# Tuning a minibinder against an antibiotic biosynthesis monooxygenase

The target, an antibiotic biosynthesis monooxygenase from Candidatus Aeolococcus gillhamiae: MAVAFLFEAEGADGSQYDEVMRGIGRAELDSDTPEGIISHIAGPTATGWRVVDVWESEEQAGRFYGSESFQKAASILPAMQQHSWQLHRLETYKAVRATGA

The starting 68-residue minibinder: MPKLTDEVKKKIDAVVKEAEAKGKKPEVKELYDGDKVTAYVKVELPSGLFVMFFNNNSPFNVIKPSLD

Backbone model:
Amino acid sequence: MAVAFLFEAEGADGSQYDEVMRGIGRAELDSDTPEGIISHIAGPTATGWRVVDVWESEEQAGRFYGSESFQKAASILPAMQQHSWQLHRLETYKAVRATGA
Amino acid sequence: MPKLTDEVKKKIDAVVKEAEAKGKKPEVKELYDGDKVTAYVKVELPSGLFVMFFNNNSPFNVIKPSLD
């Protein structure tokens, strides 16, 4: 069953996030993606940094988040608050966003 | 065969006991990937899903889920 994870790290910023992504081999877009991840979105908040991950299964998420490589790379962050839930419905759309803000 | 260390098992048991003391029904899953083993404790809550991850290199858990 698909599962979503929300992580929030108070006081974290984009340079720390980028360092974590380098530490797990994901510095480049779409590089070394973990098995079973459907979506990864990340960005700043008023007070820190936020990530939302969607996985095909909780087991695949567990292998990644419980891995030594993830835990070691992410250890530079403040402790992340987590909210997780099983998905009742998941729909993804292939709309391509035009460039510009 | 990879196995969770006694230290990690004690930490898992502590989370399980805390969840049970709050009247919850925790589940423990062990995950094997070649030479590596990880685990997680899962609790279904009215607010969502509690999931806490473990590996043999704890205390490196940087994730802070809540049973509340």
């Amino acid at each position: 069953m698909a599962v979503a994870f929300l992580f929030e790290a108070e006081g974290a910023d984009g340079s720390q996030y980028d360092e974590v992504m380098r530490g797990i081999g994901r510095a480049e877009l779409d590089s070394d993606t973990p098995e079973g991840i459907i979506s990864h979105i990340a960005g700043p908040t008023a007070t820190g940094w936020r990530v939302v991950d969607v996985w095909e299964s909780e087991e695949q998420a567990g292998r990644f988040y419980g891995s030594e490589s993830f835990q070691k790379a992410a250890s530079i962050l403040p402790a992340m608050q987590q909210h997780s839930w099983q998905l009742h419905r998941l729909e993804t759309y292939k709309a391509v966003r035009a460039t510009g803000a | 065969m990879p196995k969770l260390t006694d230290e990690v098992k004690k930490k898992i048991d502590a989370v399980v006991k805390e969840a049970e003391a709050k009247g919850k029904k925790p589940e423990v899953k062990e995950l094997y990937d070649g030479d590596k083993v990880t685990a997680y404790v899962k609790v279904e809550l009215p607010s969502g899903l509690f999931v806490m991850f473990f590996n043999n290199n704890s205390p490196f858990n940087v994730i802070k889920p809540s049973l509340d």

The site combined the target's helical stretch from Glu58 to Ser75, a loop around Met80, and strands carrying Phe5, Phe7, Gln82 and Ser84. The binder met it with three strands and a loop. Nothing was measured in a lab: every structure and outcome was a computed prediction.

## 1. Position 42

The p.Lys42Ile mutant ranked worse than the starting design. Binder Lys42 had formed a salt bridge with target Glu58, which isoleucine cannot make. That loss probably mattered, though the mutant could not be placed reliably on the target.

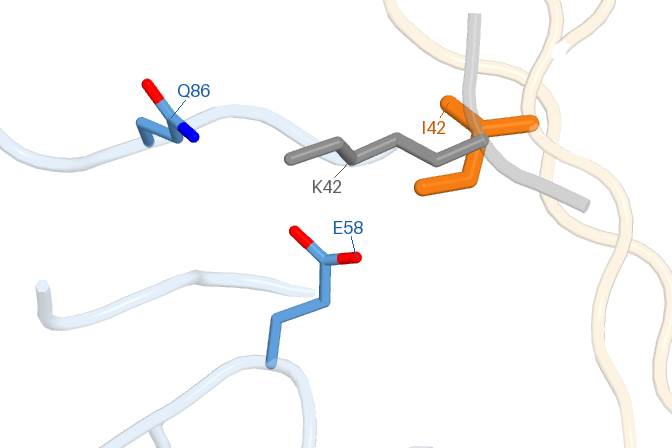
p.Lys42Ile beside target Glu58 and Gln86, with the old side chain gray, the new one orange and target residues blue. Only one of the repeated predictions is pictured each time, with dashes for its possible hydrogen bonds; a bond that most other predictions lack is treated as absent in the text.

## 2. Positions 48, 60 and 65

With p.Gly48Tyr + p.Phe60Thr + p.Pro65Thr, the ranking hardly moved. The original residues had only grazed target Ser84, Gln71 and Gln82, respectively, so perhaps little was at stake. The new contacts were uncertain, and the starting design stayed.

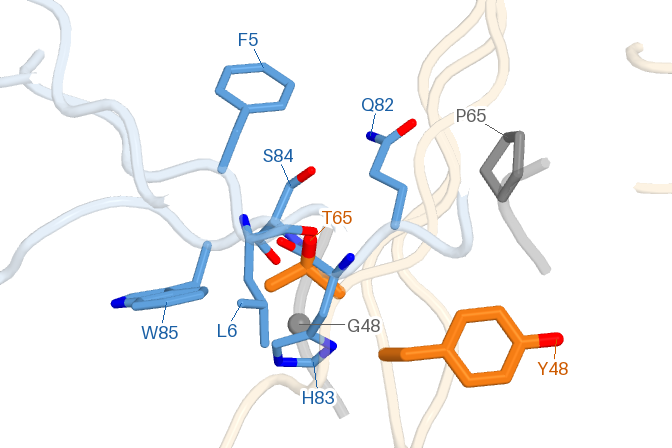
p.Gly48Tyr and p.Pro65Thr overlaid on the earlier pose, near target Gln82, Ser84 and Trp85.

## 3. Positions 38, 49 and 64

The combination p.Thr38Phe + p.Leu49Val + p.Lys64Asn scored below the starting design. Binder Thr38 had rested on target Gly66, while Leu49 and Lys64 made backbone hydrogen bonds with target Ser84 and Met80. Without a dependable model, no single mutation could be blamed.

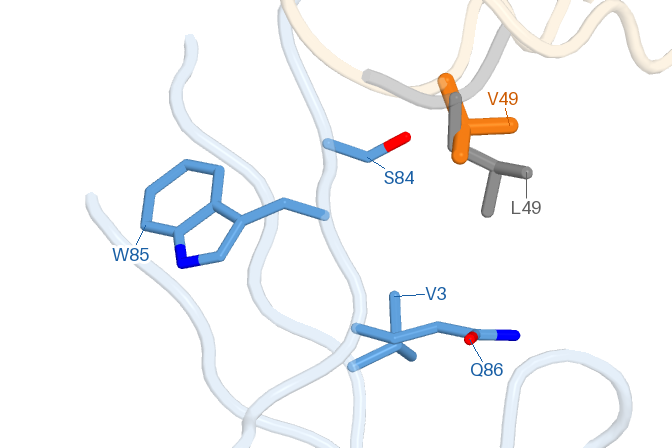
p.Leu49Val near target Val3, Ser84 and Trp85.

## 4. Positions 29, 53 and 64

Predicted affinity fell with p.Lys29Arg + p.Phe53Tyr + p.Lys64Ile. Binder Phe53 had nestled against target Phe5, Gly62 and Tyr65, a largely nonpolar patch that might not welcome a hydroxyl. The pose was unresolved, and either other mutation could have contributed.

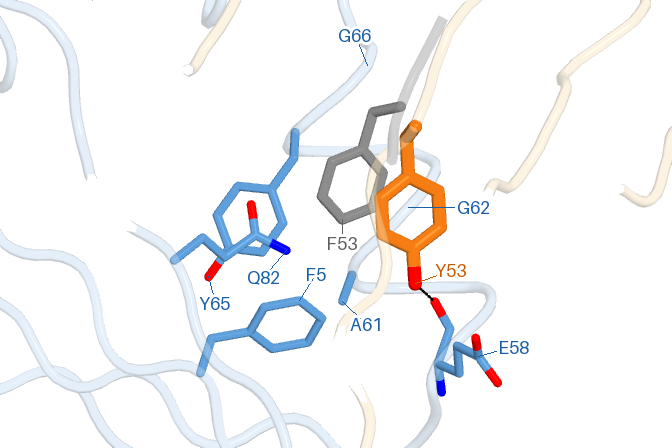
p.Phe53Tyr among target Phe5, Gly62 and Tyr65.

## 5. Position 62

The p.Val62Ser mutant ranked level with the starting design and was not kept. Serine retained the backbone bond to target Met80 but lost valine's contacts with target Gln71, Ala74 and Ser75. Binder Ile63 and Pro65 gained packing on target Met80 and Gln82, possibly compensating.

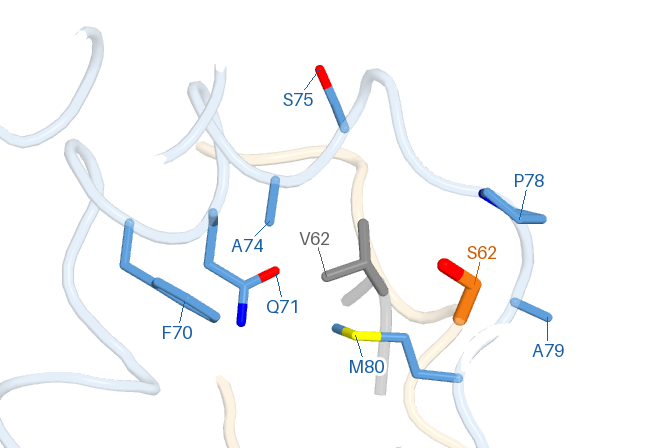
p.Val62Ser near target Gln71, Ala74, Ser75 and Met80.

## 6. Positions 29, 60 and 64

Predicted affinity held roughly steady with p.Lys29His + p.Phe60Leu + p.Lys64Leu. Binder Lys29 and Phe60 had been peripheral, and Lys64 held target Met80 through its backbone, which may explain the tolerance. The mutant's placement was unclear, and it was set aside.

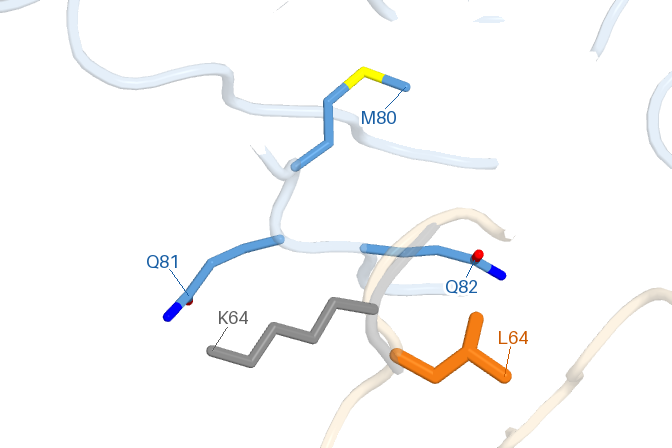
p.Lys64Leu beside target Met80, Gln81 and Gln82.

## 7. Positions 47, 54 and 62

The p.Ser47Met + p.Phe54Met + p.Val62Ile mutant ranked lower. Only Val62, in the binder's loop, had been well engaged, lying against target Ala74 and Ser75. Extra bulk might have crowded that helix, but no trustworthy pose separated the three effects.

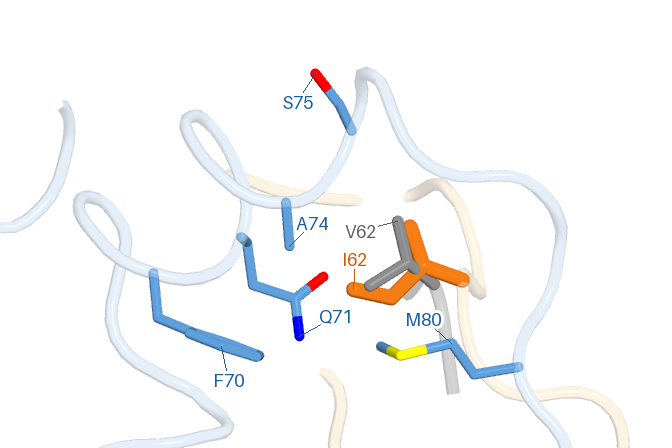
p.Val62Ile facing target Gln71, Ala74 and Ser75.

## 8. Position 49

Predicted affinity rose with p.Leu49Asp, and this mutant became the working design. Leucine, in the binder's third strand, had packed on target Ser84 and Trp85 and paired with the Ser84 backbone. Aspartate only brushed them. Binder Phe50 took over that pairing and packed on target Val3 and Ser84, while binder Val51 released target Phe5 and Gln82.

The strand seemed to have slid by one residue. Aspartate is costly to bury and may have favored this new register, which presented binder Phe50, Met52 and Phe54 to the target.

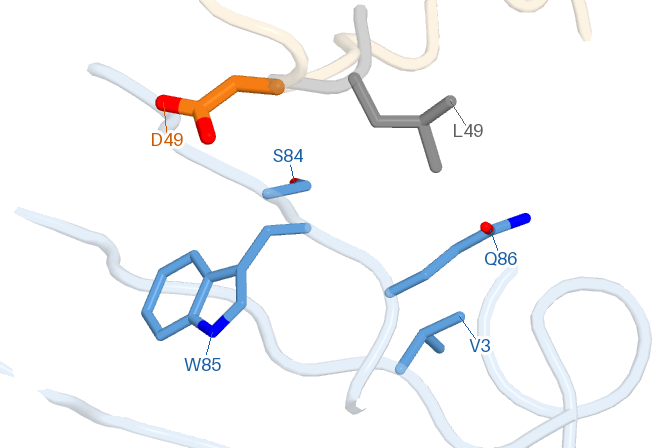
p.Leu49Asp near target Val3, Ser84 and Trp85.

## 9. Position 58

The p.Ser58Leu mutant scored far below the working design. Serine in this binder loop had sat against target Gln71. A larger, greasy side chain may have suited those polar surroundings poorly, although no reliable pose emerged.

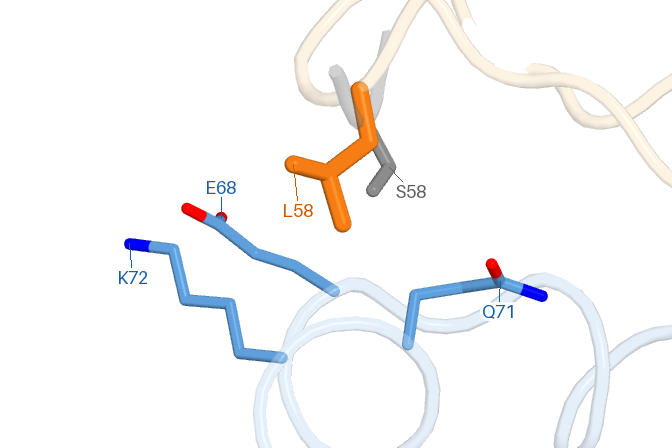
p.Ser58Leu near target Glu68, Gln71 and Lys72.

## 10. Positions 50, 54 and 62

With p.Phe50Ser + p.Phe54Ser + p.Val62His, predicted affinity fell sharply. Binder Phe50 had covered target Val3, Phe5, Ser84 and Trp85, and binder Phe54 had lain on target Gly62, Tyr65 and Gly66. Serines could hardly replace those broad rings. That was a plausible cause, but histidine's share and the new pose remained unknown.

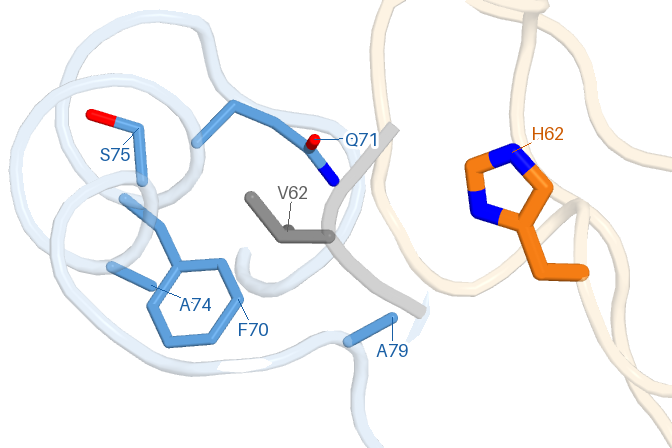
p.Val62His overlaid on the earlier pose, near target Gln71, Ala74 and Ser75.

## 11. Position 63

The p.Ile63Tyr mutant ranked about the same, leaving the working design in place. Isoleucine had packed on target Phe7, Tyr65 and Gln82, whereas tyrosine lay on target Met80 and Gln81. Binder Lys64 also lost its backbone bond to target Met80. Gains and losses apparently balanced.

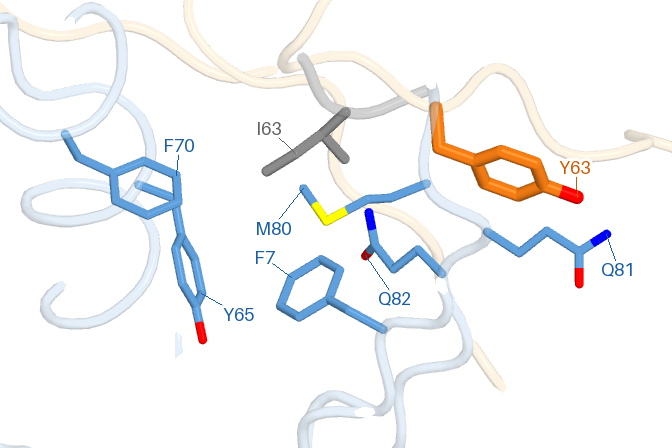
p.Ile63Tyr among target Phe7, Tyr65, Met80 and Gln81.

## 12. Positions 31, 51 and 60

The p.Leu31Phe + p.Val51Ala + p.Phe60Tyr mutant ranked far higher and became the working design. In the binder's first strand, Leu31 had touched target Glu59, Gly62 and Arg63, and Phe31 now lay on target Arg63 and Gly66. Binder position 51 stayed marginal, while Tyr60 kept target Lys72 and Ser75 but left Gln71. Binder Asp33 newly reached target Ser67 and the Glu68 backbone, despite nearby like charges. Flat rings can sit well against long arginine and lysine side chains, but no mutation was tested alone.

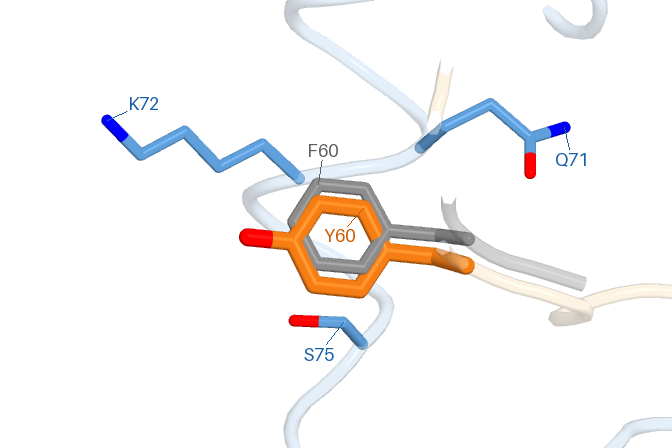
p.Phe60Tyr against target Gln71, Lys72 and Ser75.

## 13. Position 61

The p.Asn61Phe mutant ranked worse. Asparagine in the binder's loop had only skimmed target Ala79, and phenylalanine found no lasting partner. So small a contact change did not explain the drop.

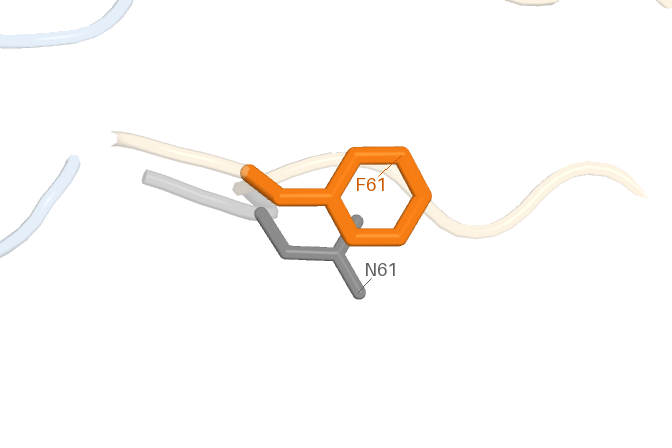
p.Asn61Phe, with no target residue close enough to be drawn.

## 14. Positions 51, 61 and 64

Predicted affinity fell steeply with p.Ala51Ile + p.Asn61Phe + p.Lys64Glu. Binder Ala51 and Asn61 had been marginal, while Lys64 had touched target Ala79 and bonded to the Met80 backbone. The complex could not be modelled with confidence. Phe61 had already hurt alone, but the other mutations' shares were unclear.

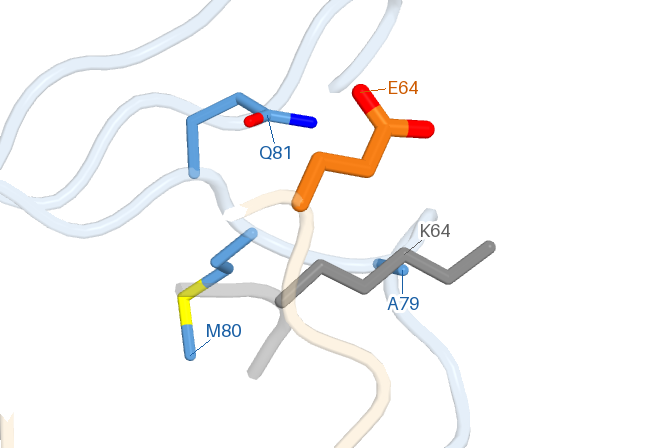
p.Lys64Glu overlaid on the earlier pose, near target Ala79, Met80 and Gln81.

## 15. Positions 58, 61 and 64

The p.Ser58Leu + p.Asn61Phe + p.Lys64Glu mutant also ranked far lower. Binder Leu58 met target Glu68, and Phe61 now packed widely on target Phe70, Gln71, Ala74, Ser75 and Met80. Binder Glu64 kept the backbone bond but left target Ala79, and binder Lys29 lost its salt bridge with target Glu59. The added packing did not rescue two mutations that had each scored poorly alone.

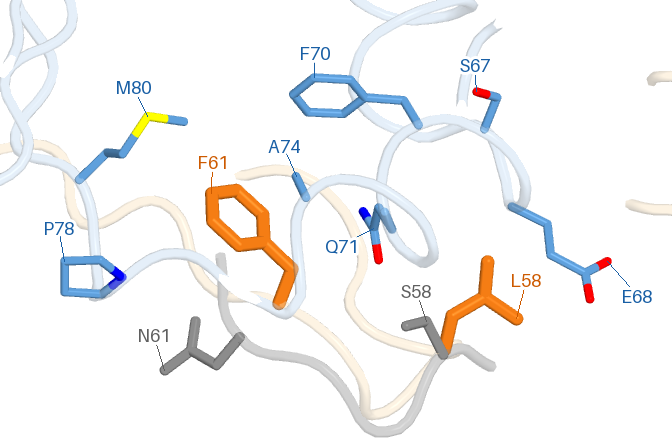
p.Asn61Phe and p.Ser58Leu near target Glu68, Phe70, Gln71 and Met80.

## 16. Positions 38, 55 and 64

With p.Thr38Ser + p.Asn55Phe + p.Lys64Glu, predicted affinity rose greatly, giving a new working design. Binder Ser38, like the threonine before it, only grazed target Gly66, as did the newly arrived Phe55. Binder Glu64 preserved lysine's contacts and added a hydrogen bond to target Gln81, whose amide suits a carboxylate. Binder Lys29 and Phe31 gained packing on target Glu59, though Lys29 lost a salt bridge with target Glu58. The new bond may have helped, but the credit belonged to the trio.

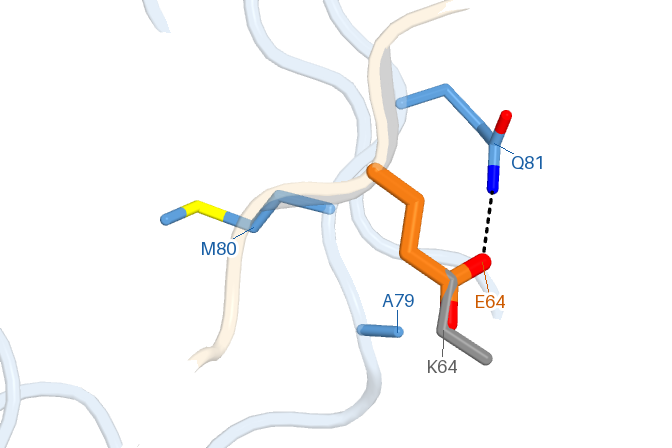
p.Lys64Glu beside target Ala79, Met80 and Gln81.

## 17. Positions 31, 52 and 62

The p.Phe31Tyr + p.Met52Trp + p.Val62Ala mutant scored below the working design. Binder Tyr31 left target Glu59 and bonded to the Gly62 backbone, while binder Ala62 lost target Ser75. Binder Trp52 kept methionine's contacts and added others, including a hydrogen bond to target Ser84. However, binder Phe50 lost target Val3 and Phe5, perhaps displaced by the bulky tryptophan.

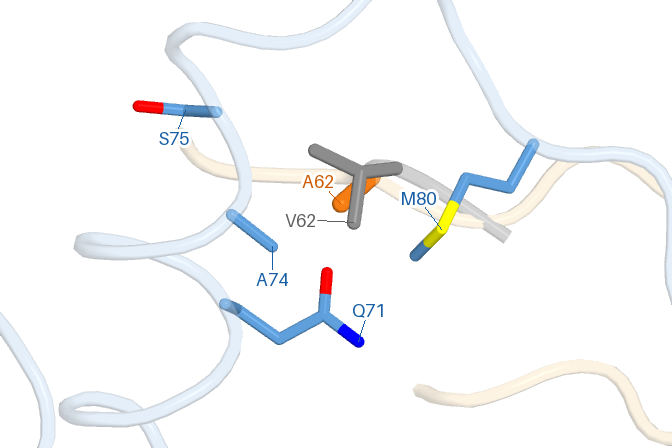
p.Val62Ala near target Gln71, Ala74, Ser75 and Met80.

## What the predictions favored

Mutant 16 was the best design, ranking far above the start with a confidently predicted interface. It carried p.Leu31Phe + p.Thr38Ser + p.Leu49Asp + p.Val51Ala + p.Asn55Phe + p.Phe60Tyr + p.Lys64Glu.

Its sequence: MPKLTDEVKKKIDAVVKEAEAKGKKPEVKEFYDGDKVSAYVKVELPSGDFAMFFFNNSPYNVIEPSLD

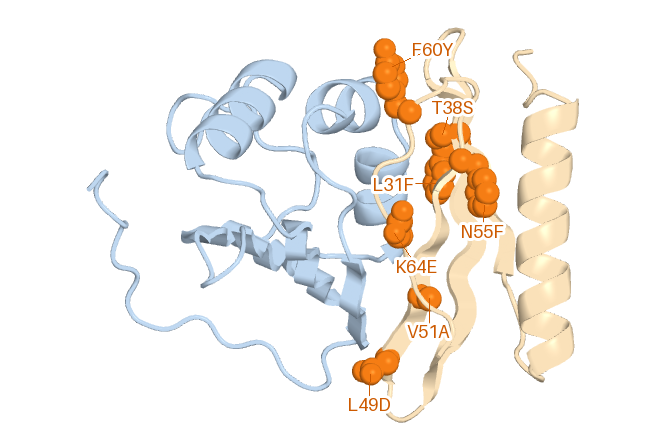
The final complex, with the target pale blue, the binder pale orange and side chains differing from the start as orange spheres.

The predictions favored a binder strand presenting hydrophobic Phe50, Met52 and Phe54 to target Val3, Phe5, Trp85 and Tyr65, with aspartate at binder position 49 and backbone bonds to target Gln82, Ser84 and Gln86. In the binder's loop, Val62 and Glu64 paired with the target Met80 backbone, flanking nonpolar Ile63 against target Phe7 and Tyr65. Along the target's helices, binder Lys29, Lys36 and Lys42 matched acidic Glu59, Glu68 and Glu58, while the binder's rings at 31 and 60 covered target Arg63 and Lys72.

The predictions argued against isoleucine at binder position 42, leucine at 58 and phenylalanine at 61. Less certainly, they disfavored shrinking the rings at 50 and 54 or enlarging the side chains at 52 and 62.